Scientist: The target is a bacterial DUF3224 domain-containing protein.

Target sequence: MSKTISGSFEVKLQPLESSAQDPLMGRMSIDKSFTGPLEGSSKGEMLTARTAVDSTAGYVAIEKFSGILEGKKGGFVLQHFGIMSGGNNRLILEVLPDSGTDELMGISGKMEIKRDRGHHYDFHYDLI

Starting nanobody, numbered sequentially along the chain: EVQLVESGGGLVQAGGSLRLSCVASGITISNNIMAWYRQPPGNERDWVATIWVDMTFYADSVKGRFTVSRDNAKNTLYLQMNSLEPEDTATYYCWDNDNDIWGQGTLVTVSS

Computed backbone of the complex, before any changes:
């Protein structure tokens, strides 16, 4: 049964030293706090890249959520793929299959993020 | 020569404001992961704020009081510090994460 919920989150991205040793690549830790029907926290990391073209940047990230989703307790992993190019942004943000725990075992879904007076999510999920 | 140079520190009374600048030379900081850190006297260096592309992130202790920004035309990173508290007393450093380059720091002293 597919569901769509919305809420907000706070995020801290703290730069970390990267082993890539490349001035066009970066690394950050992720710490999020979610409010709304998805309530809890997540931790993870992201890798970033730039090119010789200043308007182009990209990132990948993995974060692990722990908390409550519409009254069900558990966790799951989210994966990010983001490209910013020529003023356009494309983000794929999905639940890693088989990453659900406890009452969230079997969760699948995708998340969309909006930045409009803070950070907001639309989470489209299914729980078998 | 590649360097980051902080300025704008000084002595300020509690409740006051300061704006720090970090001027980059020898590199372009557009869209880089840039951060401000601070080192209170006798303590370790603490993360303060991050800017990447047009997104900004803050440590809980400064959220709502400090604002990081970047002027690409001036190749300069800023930290606007409002409602300063004695606990904000520290040497403030900027860091270009992408190039792994630190500035030399600028001292901020907040008196009660």
């Amino acid at each position: 049964m597919s569901k769509t919920i919305s809420g907000s989150f706070e995020v801290k991205l703290q730069p970390l030293e990267s082993s890539a040793q490349d001035p066009l690549m970066g690394r950050m830790s992720i710490d999020k706090s979610f409010t709304g029907p998805l309530e809890g926290s997540s931790k993870g990391e992201m890798l970033t890249a730039r090119t010789a073209v200043d308007s182009t940047a990209g990132y990948v990230a993995i974060e692990k959520f722990s908390g409550i989703l519409e009254g069900k307790k558990g966790g799951f992993v989210l994966q990010h793929f983001g490209i910013m190019s020529g003023g356009n942004n494309r983000l794929i943000l999905e639940v890693l299959p088989d990453s659900g725990t406890d009452e969230l075992m079997g969760i699948s879904g995708k998340m969309e993020i909006k930045r409009d007076r803070g950070h907001h999510y639309d989470f489209h999920y299914d729980l078998i | 020569e590649v360097q980051l140079v902080e300025s704008g520190g000084g002595l300020v009374q509690a409740g006051g404001s300061l704006r720090l600048s970090c001027v980059a030379s020898g590199i372009t900081i557009s869209n880089n992961i840039m951060a401000w850190y601070r080192q209170p006297p006798g303590n370790e260096r603490d993360w303060v704020a991050t800017i990447w592309v047009d997104m900004t992130f803050y440590a809980d202790s400064v959220k709502g009081r400090f604002t990081v920004s970047r002027d690409n035309a001036k190749n300069t990173l800023y930290l606007q510090m409002n409602s300063l508290e004695p606990e904000d007393t520290a040497t403030y450093y900027c860091w270009d994460n992408d190039n792994d380059i630190w500035g030399q720091g600028t001292l901020v002293t907040v008196s009660s």

The structures and binding outcomes here are all computed predictions, not measurements.

Give me a call on the binder's Trp52 to Gly, in CDR2: keep, cut, or indifferent?

Colleague: Cut; predicted binding worsens sharply. Trp52 lies against the target's Met28, Met46, Thr48, Tyr59 and Met84, a largely hydrophobic patch. Glycine has no side chain to cover it, which probably explains why no reliable complex emerges.

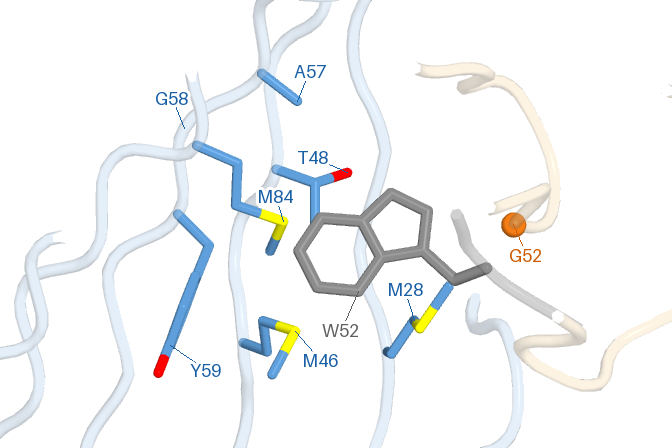
Trp52 to Gly near the target's Met28, Met46, Tyr59 and Met84, with the old side chain gray, the new residue orange and target residues blue. The close-ups each come from a single predicted structure, whose polar contacts are dashed; the text follows the consensus of the predictions, so the two can differ.

Scientist: Is Met55 to Phe, also in CDR2, a favourable change?

Colleague: No, it is predicted to be unfavourable. Met55 rests against the target's Arg115, and with phenylalanine the binder's placement becomes uncertain. A flexible chain may fit beside that arginine more easily than a rigid ring.

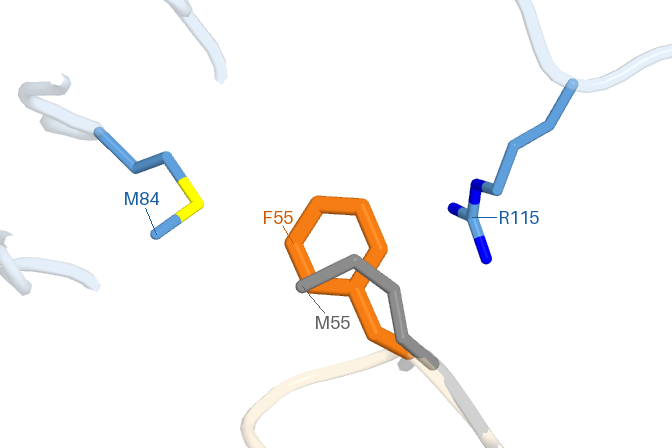
Met55 to Phe, with the target's Met84 and Arg115.

Scientist: Should the CDR2 variant Thr50 to Asn be considered a downgrade?

Colleague: Yes, a large predicted downgrade. Thr50 hydrogen-bonds to the backbone of the target's Leu13 and touches Pro15. Asparagine gives no dependable pose. It can form hydrogen bonds too, but its shape and reach may not suit this spot.

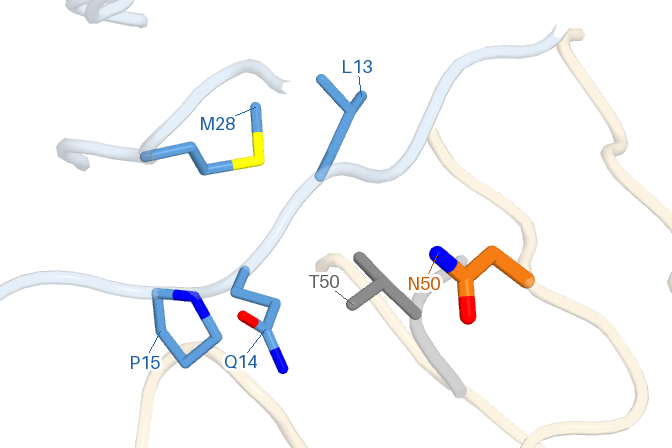
Thr50 to Asn, with the target's Leu13, Gln14 and Pro15.

Scientist: Keep, cut, or indifferent on Val53 to Tyr, in CDR2?

Colleague: Keep; predicted binding improves greatly, making this the best design so far. Valine only grazes the target's Ala57. Tyrosine reaches Arg50, Ala57 and Met84 and hydrogen-bonds to the backbone of the target's Asp54. The binder's Ile33 loses some packing, but a long aromatic with a polar tip seems to fill space that valine leaves unused.

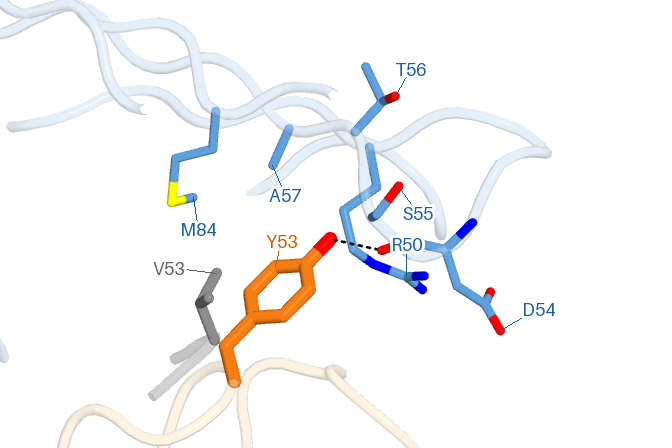
Val53 to Tyr, with the target's Arg50, Asp54, Ala57 and Met84.

Scientist: With Tyr53 in place, is Asp98 to Asn in CDR3 favourable?

Colleague: Yes, favourable in the prediction, and it becomes the best design so far. The swap gives up a salt bridge with the target's Arg50, keeps the packing on Pro23 and adds a hydrogen bond to that proline's backbone. An amide can donate to a backbone carbonyl, which a carboxylate cannot. The binder's Ile33 also recovers its packing, so the gain may have several sources.

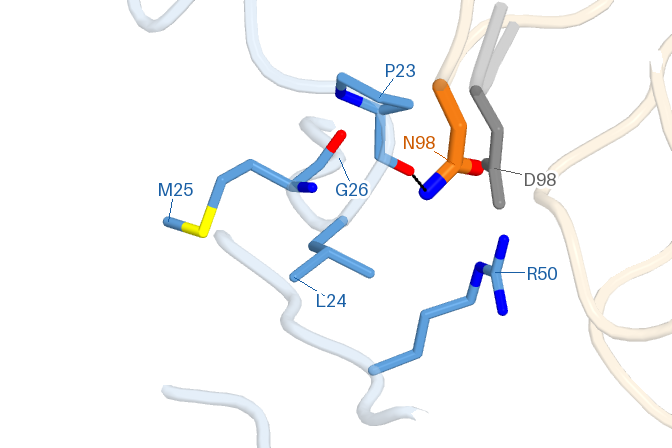
Asp98 to Asn, with the target's Pro23, Met25 and Arg50.

Scientist: Is Ile33 to Ala, in CDR1, a downgrade from that design?

Colleague: Yes, a predicted downgrade. Ile33 nestles against the target's Pro15, Gly26, Met28 and Thr48, whereas alanine just brushes Met28. The binder's Ser30 and Asn31 pick up hydrogen bonds, apparently too little to repay the lost packing.

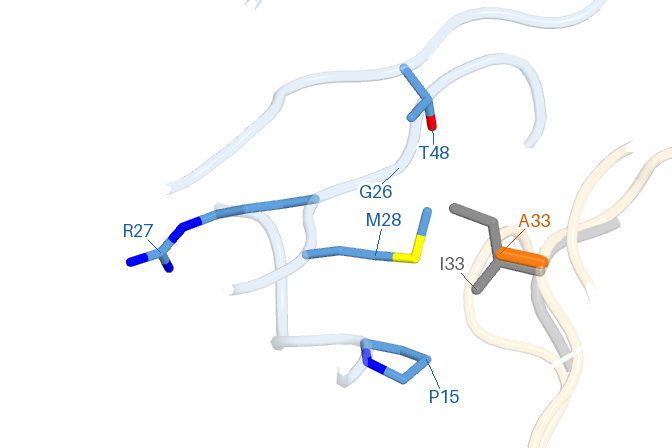
Ile33 to Ala, with the target's Pro15, Gly26, Met28 and Thr48.

Scientist: What is your call on Ile33 to Met?

Colleague: Cut; modelled binding worsens. Methionine touches the same four target residues, so those contacts don't explain it. The binder's Asn97 loses a hydrogen bond to the target's Arg27 backbone, and isoleucine's stiffer, branched shape may fit better.

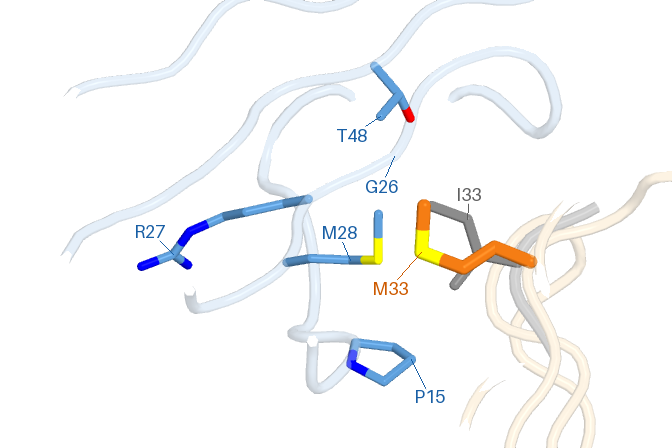
Ile33 to Met, with the target's Pro15, Gly26, Arg27 and Met28.

Scientist: Is Trp52 to Met favourable?

Colleague: No, it is predicted to be strongly unfavourable. The tryptophan covers the target's Met28, Thr48, Tyr59 and Met84, and methionine yields no trustworthy complex. Together with glycine, this suggests the patch needs a broad ring, and hydrophobicity alone is not enough.

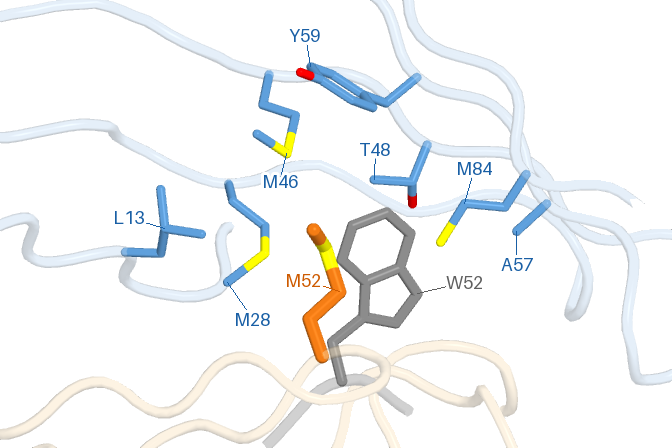
Trp52 to Met, with the target's Met28, Thr48, Tyr59 and Met84.

Scientist: Would Ile33 to Phe count as a downgrade?

Colleague: Yes, a severe one in the prediction, with no settled pose. The space among the target's Pro15, Gly26, Met28 and Thr48 probably cannot hold a ring. Smaller, more flexible and bulkier side chains all trail isoleucine, which points to a close fit.

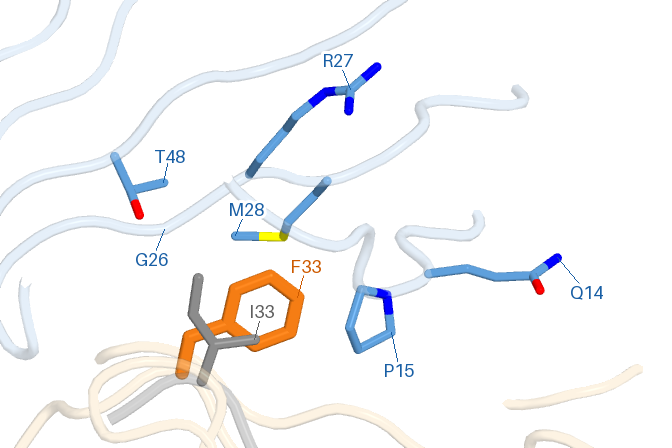
Ile33 to Phe, with the target's Pro15, Gly26, Met28 and Thr48.

Scientist: Give me a call on Asn98 to Ile.

Colleague: Cut; predicted binding worsens. Isoleucine leans on the target's Asp22 and Pro23 but cannot make asparagine's hydrogen bond. The binder's Trp95 also slips off the target's Leu16 and Glu17, and its Tyr37 loses a bond to Pro15. Despite gains in CDR2, a branched hydrophobe here seems to unsettle the surrounding contacts.

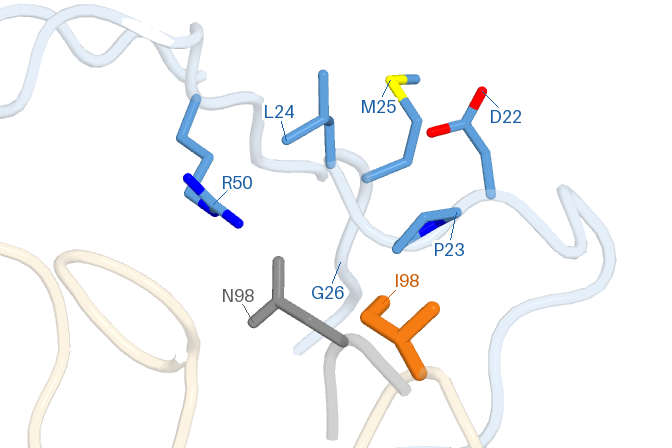
Asn98 to Ile, with the target's Asp22, Pro23 and Met25.

Scientist: Is Thr50 to Trp a favourable swap?

Colleague: No, predicted binding is far worse, and the binder finds no convincing position. Threonine's hydrogen bond to the target's Leu13 and its contact with Pro15 suggest close quarters against that strand. Like the asparagine result, this argues for threonine's compact shape.

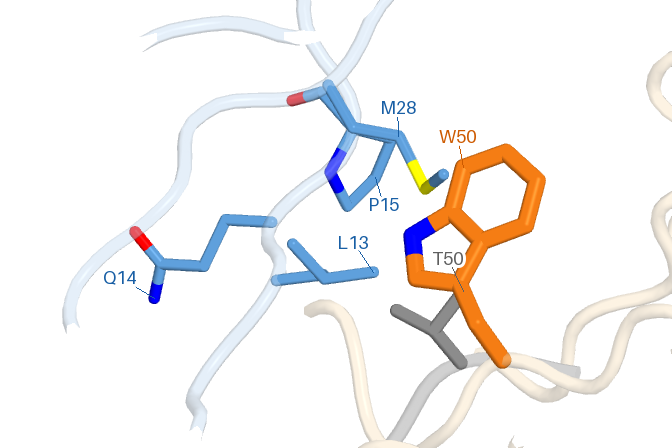
Thr50 to Trp, with the target's Leu13, Gln14 and Pro15.

Scientist: Should Asn98 to Ser be considered a downgrade?

Colleague: No, it is predicted to be essentially a lateral move, and Asn98 stays. Serine only skims the target's Asp22 and Pro23, while contacts elsewhere shift both ways. So asparagine's hydrogen bond looks dispensable, and being small, polar and uncharged may matter more.

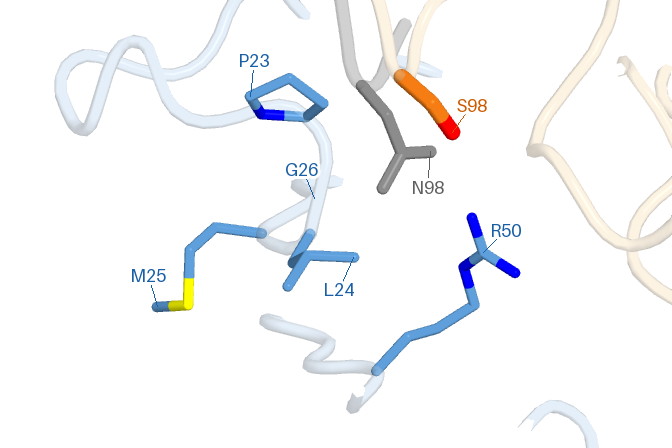
Asn98 to Ser, with the target's Pro23, Met25 and Arg50.

Scientist: Keep, cut, or indifferent on Asp100 to Phe, in CDR3?

Colleague: Keep; predicted binding improves, giving a new best design so far. Asp100 sits close to the target's Glu17, negative against negative. Phenylalanine removes that repulsion and lies along Glu17, Ser18 and Gln21, though this variant cannot separate the two effects. The binder's Ser30 and Asn31 gain hydrogen bonds, while its Tyr37 and Tyr53 each lose one.

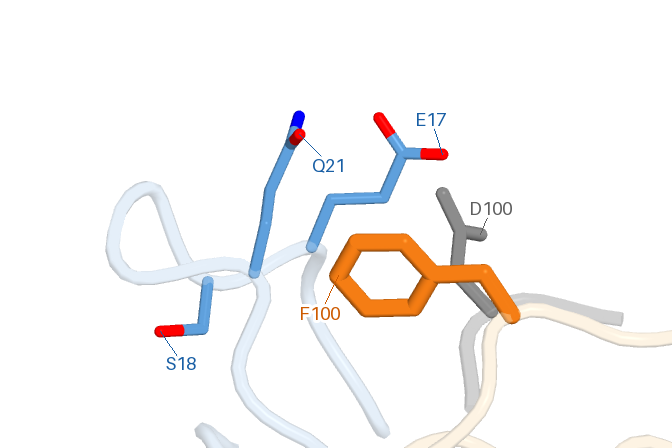
Asp100 to Phe, with the target's Glu17, Ser18 and Gln21.

Scientist: Carrying Phe100 forward, is Phe57 to Tyr in CDR2 favourable?

Colleague: It is predicted to be neutral, so Phe57 stays. Both rings sit on the target's Val11 and Leu13, and the added hydroxyl finds no new partner. The ring seems to be what counts.

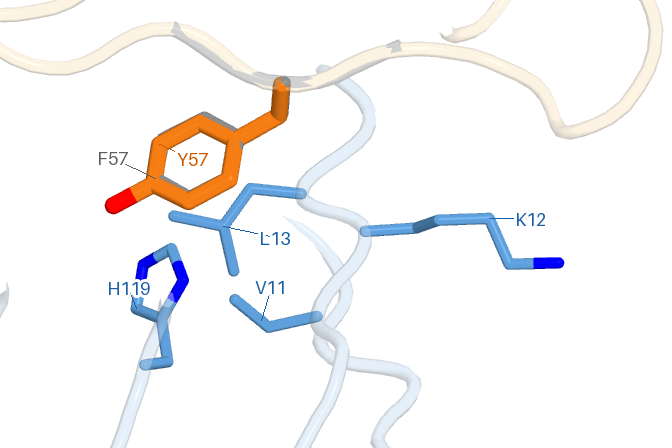
Phe57 to Tyr, with the target's Val11, Lys12 and Leu13.

Scientist: Is the CDR3 variant Asn99 to Gln a downgrade?

Colleague: No, a lateral move in the prediction, and it is not adopted. Either amide makes only glancing contact with the target's Pro23. The binder's Phe100 loses its contact with the target's Gln21, at no evident cost.

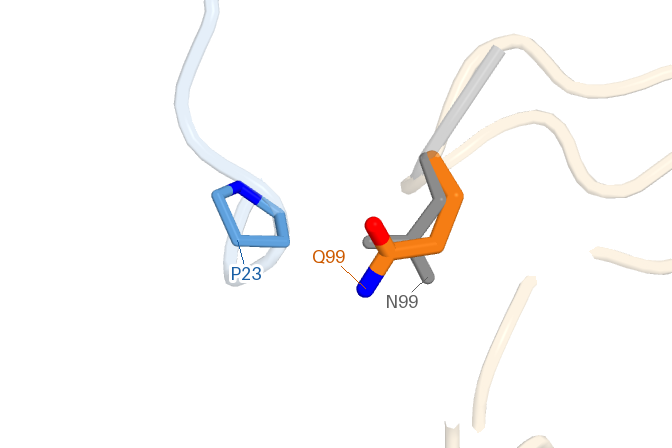
Asn99 to Gln, with the target's Pro23.

Scientist: And your call on Asn98 to Lys?

Colleague: Cut; predicted binding worsens greatly. Asn98 now hydrogen-bonds to the backbone of the target's Pro23 and Met25, while lysine keeps only the packing on Pro23. The binder's Ser30, Asn31 and Asn97 lose contacts too. Since serine is tolerated, the likelier trouble is lysine's length or its positive charge, perhaps because the target's Arg50 is nearby.

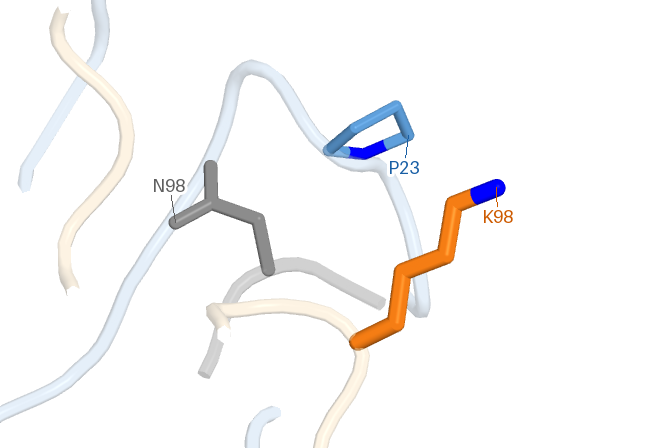
Asn98 to Lys beside the target's Pro23, with the old binder laid onto the new pose.

Scientist: Is Asn99 to Ile favourable?

Colleague: Neither favourable nor harmful, as modelled, so Asn99 remains. Isoleucine makes fuller contact with the target's Pro23 without a clear benefit. With glutamine also neutral, this position appears peripheral.

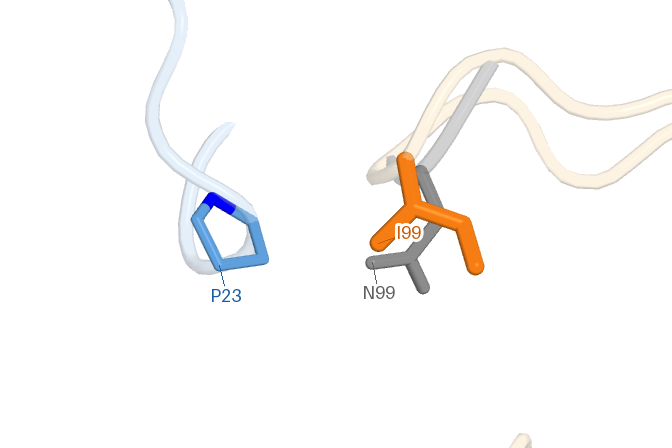
Asn99 to Ile, with the target's Pro23.

Scientist: Should Thr28 to Tyr, in CDR1, be considered a downgrade?

Colleague: No, it is expected to bind about as well, and Thr28 stays. The threonine's backbone hydrogen-bonds to the target's Arg50, whereas tyrosine hardly meets that residue. The bond apparently contributes little, and the ring finds nothing to rest on.

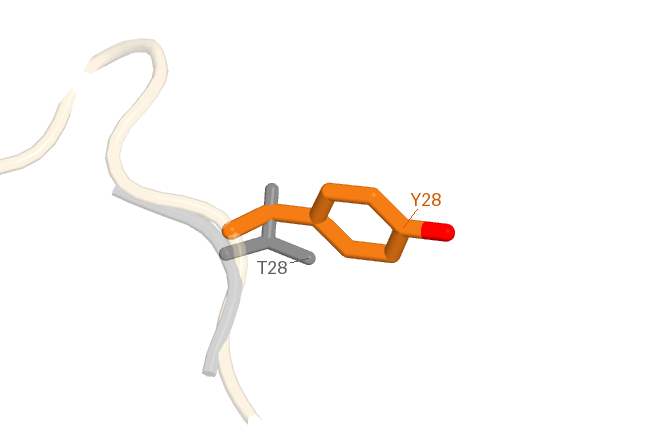
Thr28 to Tyr, with no target residue close enough to be drawn.

Scientist: Which design is best overall?

Colleague: The one combining Val53 to Tyr, Asp98 to Asn and Asp100 to Phe. It is predicted to bind far better than the start, with a confidently modelled interface.

Final sequence: EVQLVESGGGLVQAGGSLRLSCVASGITISNNIMAWYRQPPGNERDWVATIWYDMTFYADSVKGRFTVSRDNAKNTLYLQMNSLEPEDTATYYCWDNNNFIWGQGTLVTVSS

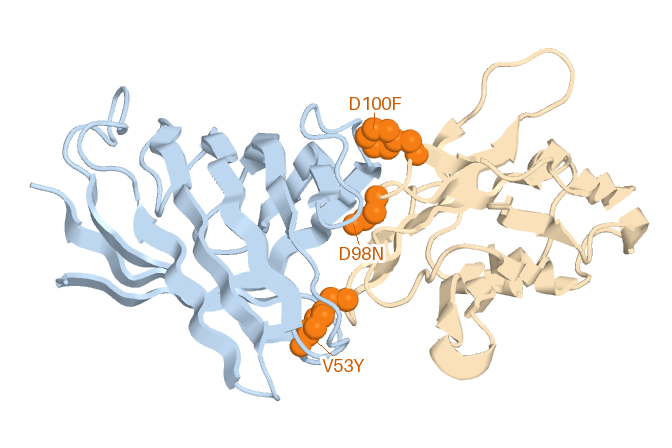
The whole final complex, with the target pale blue, the binder pale orange and the side chains that differ from the start as orange spheres.

Scientist: So what does this target want from a binder?

Colleague: The predictions favour a closely fitted core: the binder's Trp52 spread over the target's Met28, Met46, Tyr59 and Met84, branched Ile33 between Pro15 and Met28, and compact Thr50 bonded to the Leu13 backbone. Flexible Met55 is preferred to a ring beside the target's Arg115.

Around that core, they favour aromatics on the binder: tyrosine at 53 reaching the target's Ala57 and Met84, phenylalanine at 100 along Glu17, and phenylalanine or tyrosine at 57. Binder position 98 does best small, polar and uncharged, while 28 and 99 tolerate the swaps tried. Salt bridges to the target's Glu10, Lys12 and Arg115 appear in the final model, but no swap tests them.

On the binder, the predictions argue against shrinking Trp52, enlarging Thr50, reshaping Ile33, putting a charge or a branched hydrophobe at 98, and leaving an acid facing the target's Glu17.